Mutating a nanobody against Leptospira 4a-hydroxytetrahydrobiopterin dehydratase

The target, 4a-hydroxytetrahydrobiopterin dehydratase from Leptospira: MDPSELERIKKRIPSGWEIVSPEEIPVLEKTFHFTSYRSAVEFVNALAAIAEKMDHHPDLILRYNTVKVEVTTHSKKAITELDLSFVEKTEEVFLAL

The starting nanobody, numbered sequentially like the target: QVQLVESVGGLVQPGDSLRLSCAASGPTEDIFAVAWFRQVPGKEREFVSHIMDVGYALYADSVEGRFTISRDSAKRTVYLQMNTLAPEDTAAYYCAAALKGQGRLKDVDAYDSWGQGTLVTVSS

Predicted complex (target, then binder):
């Protein structure tokens, strides 16, 4: 990954998101915490609605009180504007629920 | 600046259905969510349902399974289909709009614009 591109992306991502690079593909990742399983399920359902509307789908790992969100543009093997937009919408939904 | 107008409510029998509409005008492209709240005299406004701009809908436990919120973006209108109405549903119903996700959508404080309210009476 180009170091200058990585720094540009880091300046644009919201607090708490990390860039991880499994198999050399950069992925935006954050774990969200909830007070109940029901609240976590509601968050997953809201993110599913965003994913369908954008035609851009994250990996979501639902556990008892957490949801880990991972998003990347697989066809580009990179983080793109779609991923950044998804992350911003994810944060808006988290605050609204 | 956003203006909301609810449809006329009504007097119905237990078990009946009624559909409310909420027409929005003004700069409606900034609406993040539309919700319905209801109020019985002497009580605070109670959350009924909301629908986010992305299409995700959520309901209060007391109405889930009976009420359905939907949106017609072309007409800038949100609907509340109320089925299997009971006397406990008697209230003034208000629609509300939130501009951008700035608060919890179940709370009245998240909403910037409110309709005038419309009365739904379910006879006992």
């Amino acid at each position: 990954m180009d170091p200058s591109e990585l720094e540009r992306i880091k300046k644009r991502i919201p607090s708490g998101w990390e860039i991880v690079s499994p198999e050399e593909i950069p992925v935006l990742e954050k774990t969200f915490h909830f007070t109940s399983y029901r609240s976590a399920v509601e968050f997953v359902n809201a993110l599913a609605a965003i994913a369908e509307k954008m035609d851009h789908h994250p990996d979501l790992i639902l556990r008892y009180n957490t949801v880990k969100v991972e998003v990347t543009t697989h066809s580009k093997k990179a983080i793109t504007e779609l991923d950044l937009s998804f992350v911003e919408k994810t944060e808006e939904v988290f605050l609204a629920l | 600046q956003v203006q909301l107008v609810e449809s006329v409510g009504g007097l119905v029998q237990p078990g009946d259905s009624l559909r409310l509409s909420c027409a929005a005008s003004g700069p409606t492209e900034d609406i993040f969510a539309v919700a319905w709240f209801r109020q019985v005299p002497g009580k605070e406004r109670e959350f009924v349902s909301h629908i986010m701009d992305v299409g995700y809908a959520l309901y209060a436990d007391s109405v889930e399974g009976r009420f359905t919120i939907s949106r017609d973006s072309a007409k800038r209108t949100v609907y509340l289909q109320m089925n299997t109405l009971a006397p406990e549903d008697t209230a003034a119903y208000y629609c509300a709009a939130a501009l951008k996700g700035q608060g919890r959508l179940k709370d009245v404080d998240a909403y910037d614009s409110w309709g005038q309210g419309t009365l739904v009476t379910v006879s006992s």

All structures and changes in binding described here are computed predictions, with no measurement to confirm them.

What do G101P and Q102K do in the nanobody's CDR3, where neither original residue touches the target steadily? The pair is predicted to improve binding, and this design becomes the current lead. P101 rests against target E92, while K102 grazes target L95. Proline may add contact and stiffen the loop, though the two mutations share the credit.

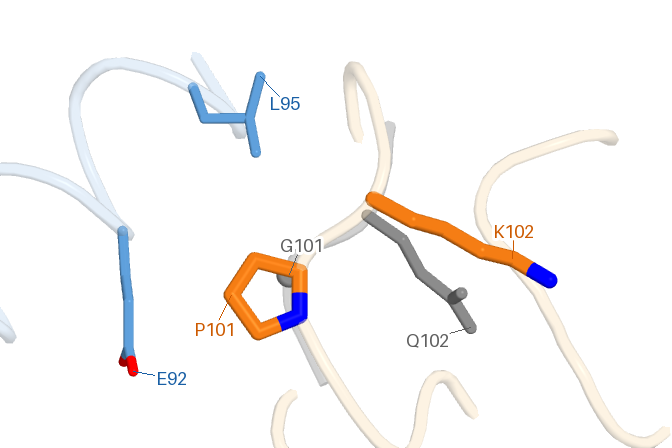
G101P and Q102K near target E92 and L95, with old side chains gray, new ones orange and target residues blue. Dashes in these pictures mark polar contacts in a single prediction; some don't hold up in repeat predictions, and the text doesn't count them.

Binder F32 in CDR1 lies against target E92 and A96, while in CDR2, V54 meets target I50 and Y56 meets target N45 and A46. How do F32M, V54P and Y56W fare? They rank far lower, with no reliable model of the complex, and are discarded. Proline may distort CDR2 or tryptophan may crowd the helix, but neither is tested alone.

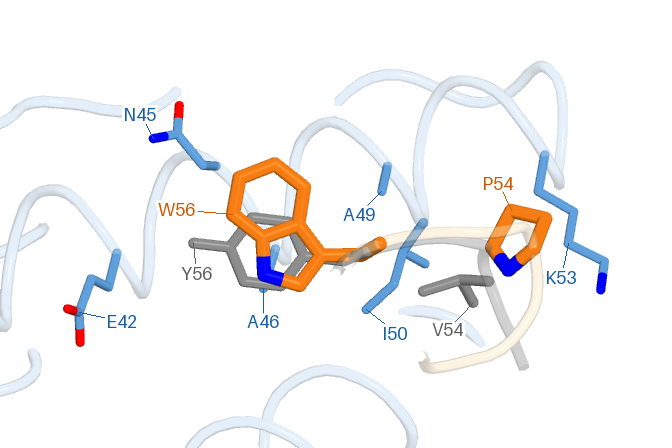
Y56W and V54P overlaid on the earlier pose, near target N45, A46 and I50.

What if Y56Q replaces the ring against target N45 and A46, and R104L replaces a CDR3 arginine hydrogen-bonded to the target L97 backbone? Predicted binding is essentially unchanged, so the current lead stays. Q56 keeps the packing and hydrogen-bonds to the backbone of target E42 and A46, while L104 packs against L97. Gains and losses may cancel.

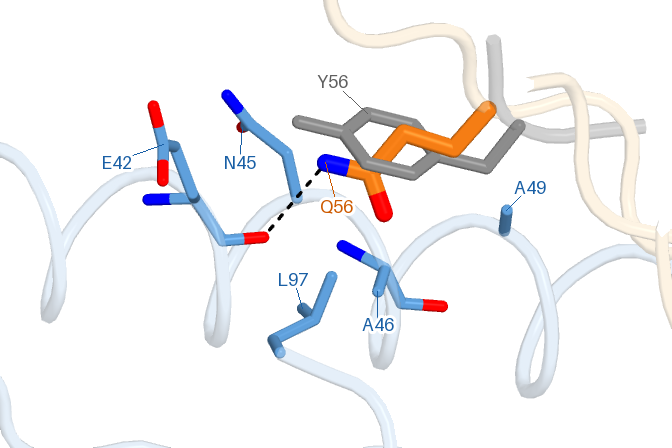
Y56Q beside target E42, N45 and A46.

The next round pairs M52Y, at a CDR2 residue that only brushes target V93 and A96, with R104P, at the arginine bonded to target L97. What follows? The combination is computed to be favorable and becomes the current lead. Y52 reaches target A46 and P104 sits against L97, although binder D53 loses its backbone hydrogen bond to target K53. Added nonpolar contact and a stiffer CDR3 may outweigh the lost bonds.

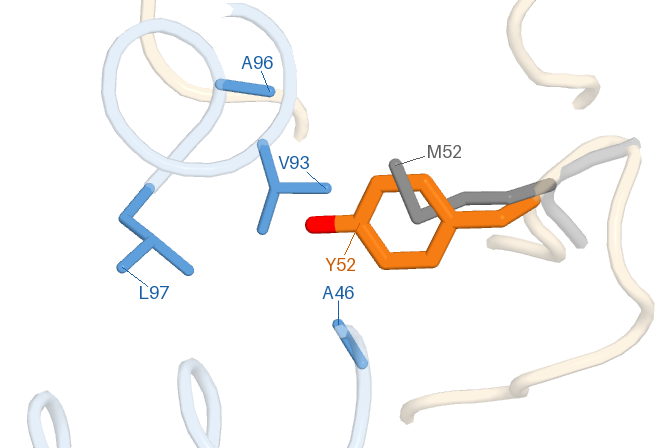
M52Y among target A46, V93, A96 and L97.

Binder Y56 covers target N45 and A46, P104 touches target L97, and K106 forms a salt bridge with target E42. What comes of Y56R, P104L and K106E? Predicted binding is sharply reduced, no dependable pose emerges, and the current lead stands. Leucine was tolerated at 104 earlier, so suspicion falls on the new charges, especially a glutamate that could repel E42.

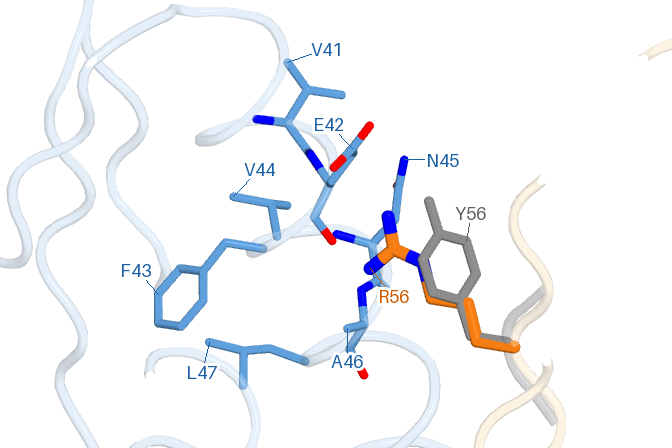
Y56R overlaid on the earlier pose, near target E42, N45 and A46.

Binder F32 contacts target E92 and A96, V54 contacts target A49 and I50, and P101 contacts target E92 and L95. How does adding hydroxyls through F32Y, V54T and P101T work out? The variant ranks lower and is dropped. Y32 hydrogen-bonds to the E92 backbone, T54 keeps valine's partners, and T101 touches L95 and A96. Burying polar groups against these largely nonpolar patches may cost more than the new bond repays.

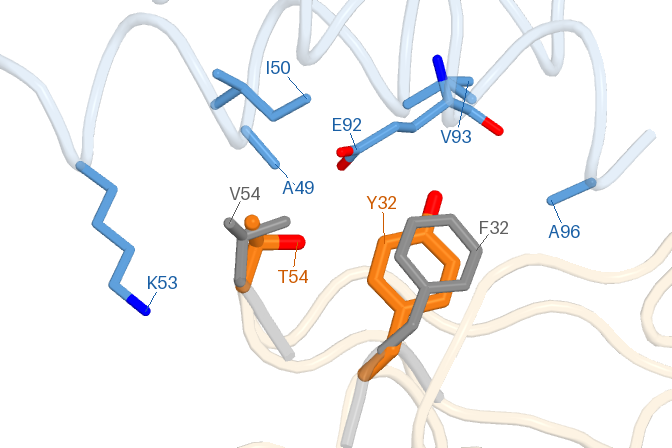
V54T and F32Y with target A49, I50, E92 and A96.

What about F32L, L58M and G103A, where the phenylalanine meets target E92 and A96, the CDR2 leucine meets target E42, and the CDR3 glycine skims target L95 and A96? The set is computed to be strongly unfavorable, yields no trustworthy pose and is not kept. Leucine may cover less than the ring did, or the loop may need glycine's freedom at 103.

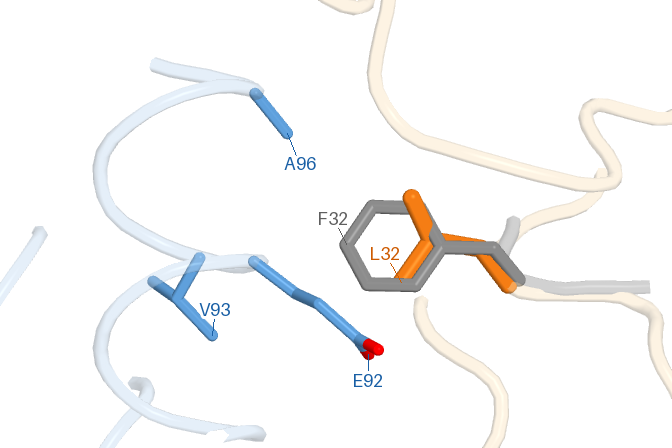
F32L beside target E92, V93 and A96.

Binder D30 in CDR1 has no lasting target contact, and L58 leans on target E42. What is the effect of D30S with L58K? Together they are predicted to impair binding, so the current lead is retained. K58 keeps the packing and adds a salt bridge to E42, while S30 stays clear of the target. These contacts do not explain the decline.

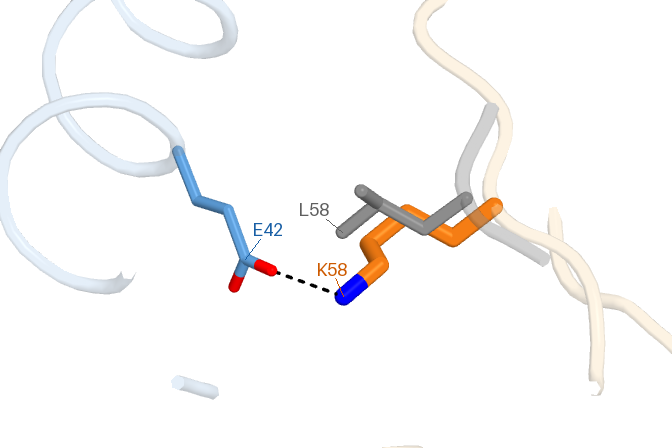
L58K next to target E42.

In CDR3, P101 touches target E92 and L95, P104 touches target L97, and L105 packs against target A96 with a hydrogen bond between their backbones. How do the aromatic replacements P101H, P104Y and L105W compare? They rank much lower, without a credible pose, and are abandoned. Losing both prolines while adding bulk probably disturbs the loop's fit against the end of the target chain.

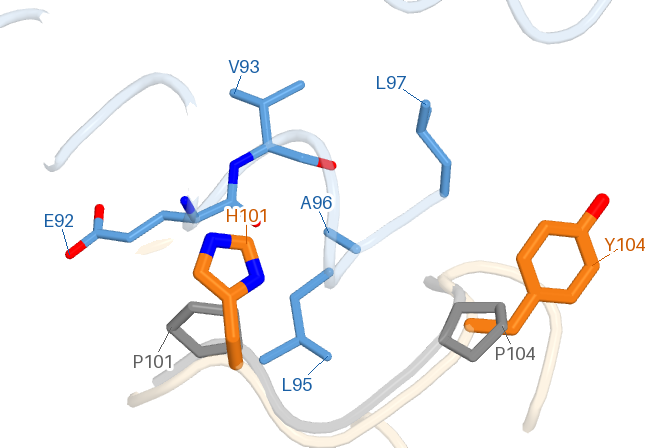
P101H and P104Y overlaid on the earlier pose, near target E92, L95 and L97.

With the prolines in place, what do G103S and L105Y do, given glycine's light touch on target L95 and A96 and leucine's hold on A96? Predicted binding is greatly reduced, the complex cannot be modelled reliably, and neither is kept. A ring at 105 might push the bonded backbones apart, though serine could also contribute.

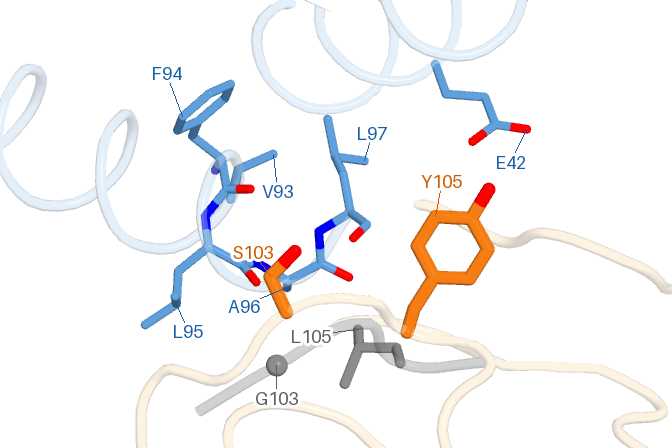
L105Y and G103S overlaid on the earlier pose, near target L95, A96 and L97.

Another round combines Y56W, L105F and K106N, at residues that respectively cover target N45 and A46, hold target A96 and pair with target E42. Where does it rank? It ranks far below the current lead, with no convincing pose, and is set aside. Two enlarged side chains and the removal of a salt-bridging lysine are all plausible causes.

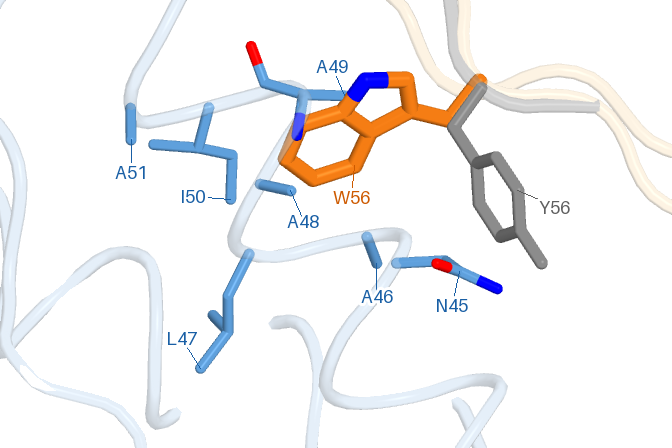
Y56W overlaid on the earlier pose, near target N45, A46 and A49.

What happens when F32Y, at the ring against target E92 and A96, accompanies G103V, at the glycine skimming target L95 and A96? The pair is predicted to impair binding severely, leaves the pose uncertain and is dropped. Y32 allowed a pose in an earlier round, which makes the branched valine at 103 the likelier culprit.

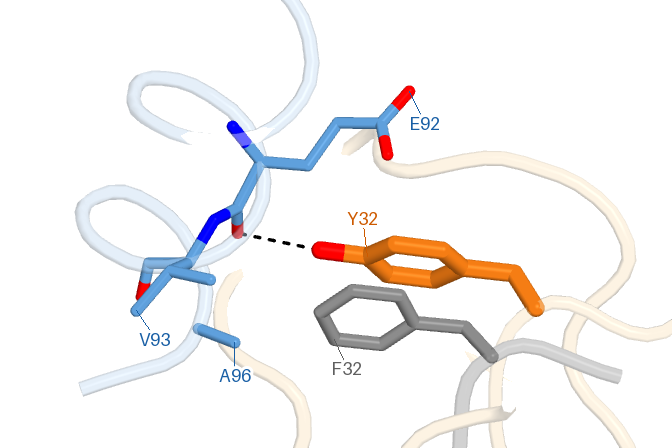
F32Y beside target E92, V93 and A96.

Binder Y52 rests on target A46, and its neighbor D53 only just reaches target K53. How are Y52H and D53I received? They are computed to be highly unfavorable, no reliable pose results, and the current lead holds. Histidine may suit the nonpolar patch poorly, while isoleucine removes a negative charge near a target lysine.

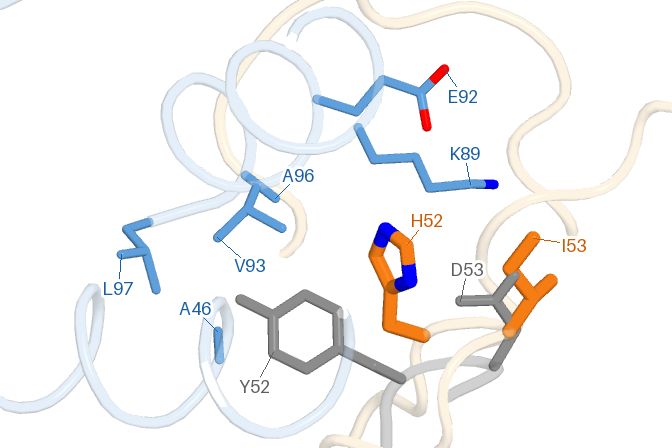
Y52H and D53I near target A46, K89, V93 and A96.

Consider Y52M, L58K and Y111F, where Y52 touches target A46, L58 touches target E42, and Y111 in CDR3 makes no consistent contact. What is the result? Predicted binding is improved, and this variant becomes the current lead. The restored M52 packs against target V93 and A96, K58 forms a salt bridge with E42, and F111 stays out of contact. Binder D53 gains a salt bridge to target K89, V54 also reaches K89, and Y56 reaches target L97. CDR2 seems to seat more fully, but since L58K also appeared in a lower-ranked design, its salt bridge cannot simply take the credit.

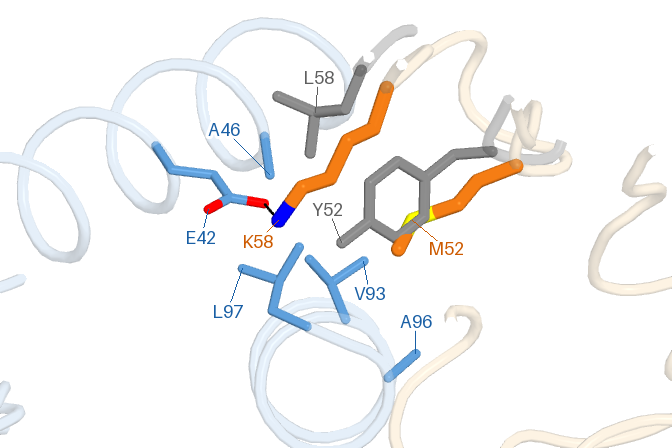
Y52M and L58K with target E42, V93 and A96.

Binder M52 now lies on target V93 and A96, P101 on target E92, and G103 lightly on target L95 and A96. What do M52W, P101N and G103V bring? The variant ranks much lower, lacks a dependable pose and is not pursued. Tryptophan may overfill methionine's space, but G103V recurs from another poorly ranked design and could be enough.

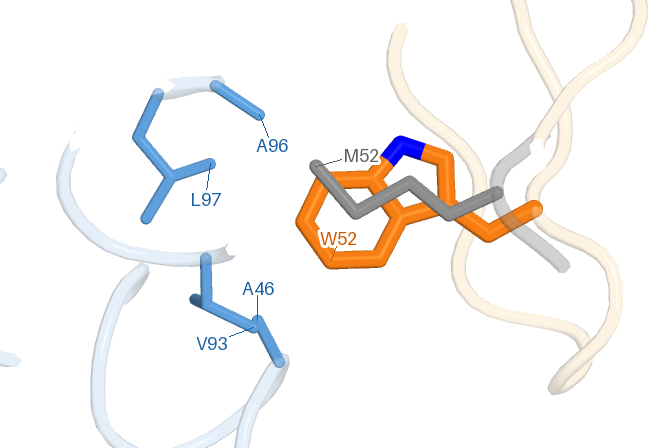
M52W among target A46, V93, A96 and L97.

Binder Y56 hydrogen-bonds to target E42 and packs against target N45, A46 and L97, while K102 and G103 brush the target around L95. How do Y56F, K102L and G103S fare? Predicted binding is reduced steeply, so the current lead remains. F56 keeps the packing but not the hydrogen bond, L102 loses contact, and S103 still only brushes the target. Despite a new salt bridge from binder E64 to target R38, binder F32, M52 and D53 lose their contacts with target E92, V93 and K89, respectively. The nanobody appears to shift against that helix.

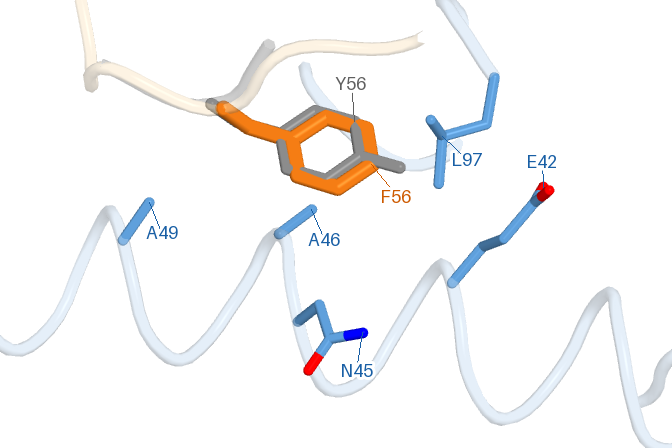
Y56F beside target E42, N45, A46 and L97.

What if M52F, K102M and G103F alter the methionine against target V93 and A96 and the two loop residues grazing target L95? The trio is computed to be very unfavorable, gives no credible pose and is discarded. Tyrosine was accommodated at 52 earlier, so a ring in place of G103 is the stronger suspect.

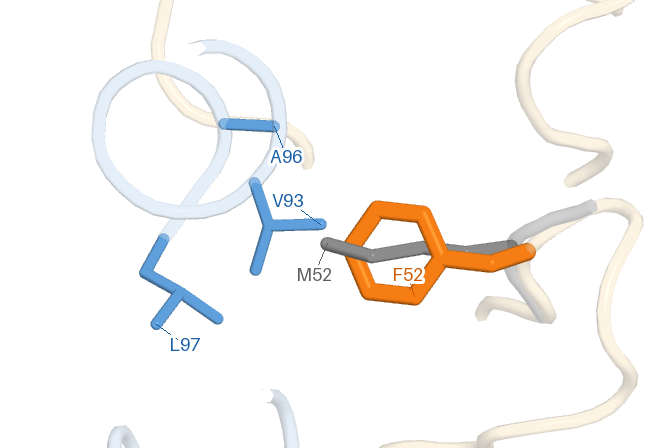
M52F overlaid on the earlier pose, near target V93, A96 and L97.

Binder D53 has a salt bridge to target K89 and a backbone hydrogen bond to target K53, K102 grazes target L95, and L105 holds target A96. What do D53S, K102D and L105I do? They are predicted to impair binding greatly and are not adopted. The backbone hydrogen bonds at 53 and 105 survive, and D102 still grazes L95, but the salt bridge and the packing at 105 disappear. Binder M52 also leaves target V93 and A96, and V54 leaves target A49. Backbone bonds alone seem insufficient to keep the interface snug.

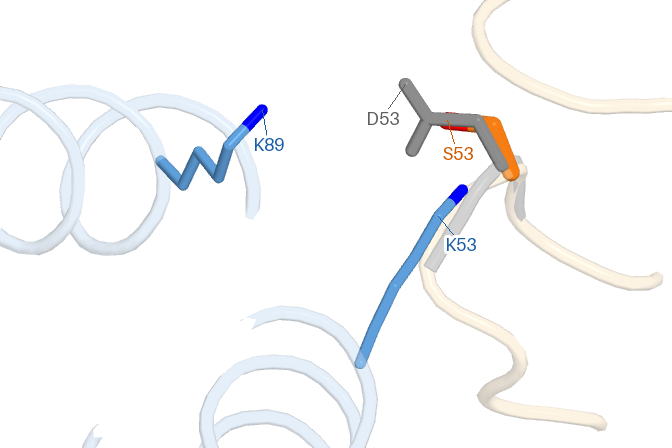
D53S near target K53 and K89.

The best design overall carries L58K, G101P, Q102K, R104P and Y111F. It ranks far higher than the start, with moderate confidence in its predicted interface.

Its sequence is: QVQLVESVGGLVQPGDSLRLSCAASGPTEDIFAVAWFRQVPGKEREFVSHIMDVGYAKYADSVEGRFTISRDSAKRTVYLQMNTLAPEDTAAYYCAAALKPKGPLKDVDAFDSWGQGTLVTVSS

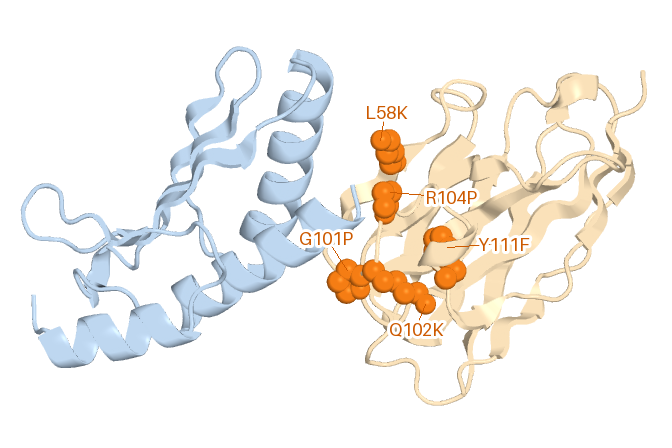
The final complex, with the target pale blue, the binder pale orange and side chains that differ from the start as orange spheres.

For this target, the predictions favor close nonpolar packing on its helices and chain end. Binder F32, M52 and L105 converge on target A96, with L105 also bonding backbone to backbone. V54 covers target A49 and I50, Y56 spans target N45, A46 and L97, and prolines at 101 and 104 meet target E92 and L97. Complementary polar groups surround this core: an aspartate at 53 for target K89, and the Y56 hydroxyl and a lysine at 58 for target E42, though that lysine's benefit is unproven.

The predictions argue against replacing binder G103 or L105, since every variant that does so ranks far lower. They also disfavor tryptophan at 52 or 56, added hydroxyls at 32, 54 and 101, and loss of the charges at 53 or 106. Every round changes several residues at once, so these preferences are inferred from combinations.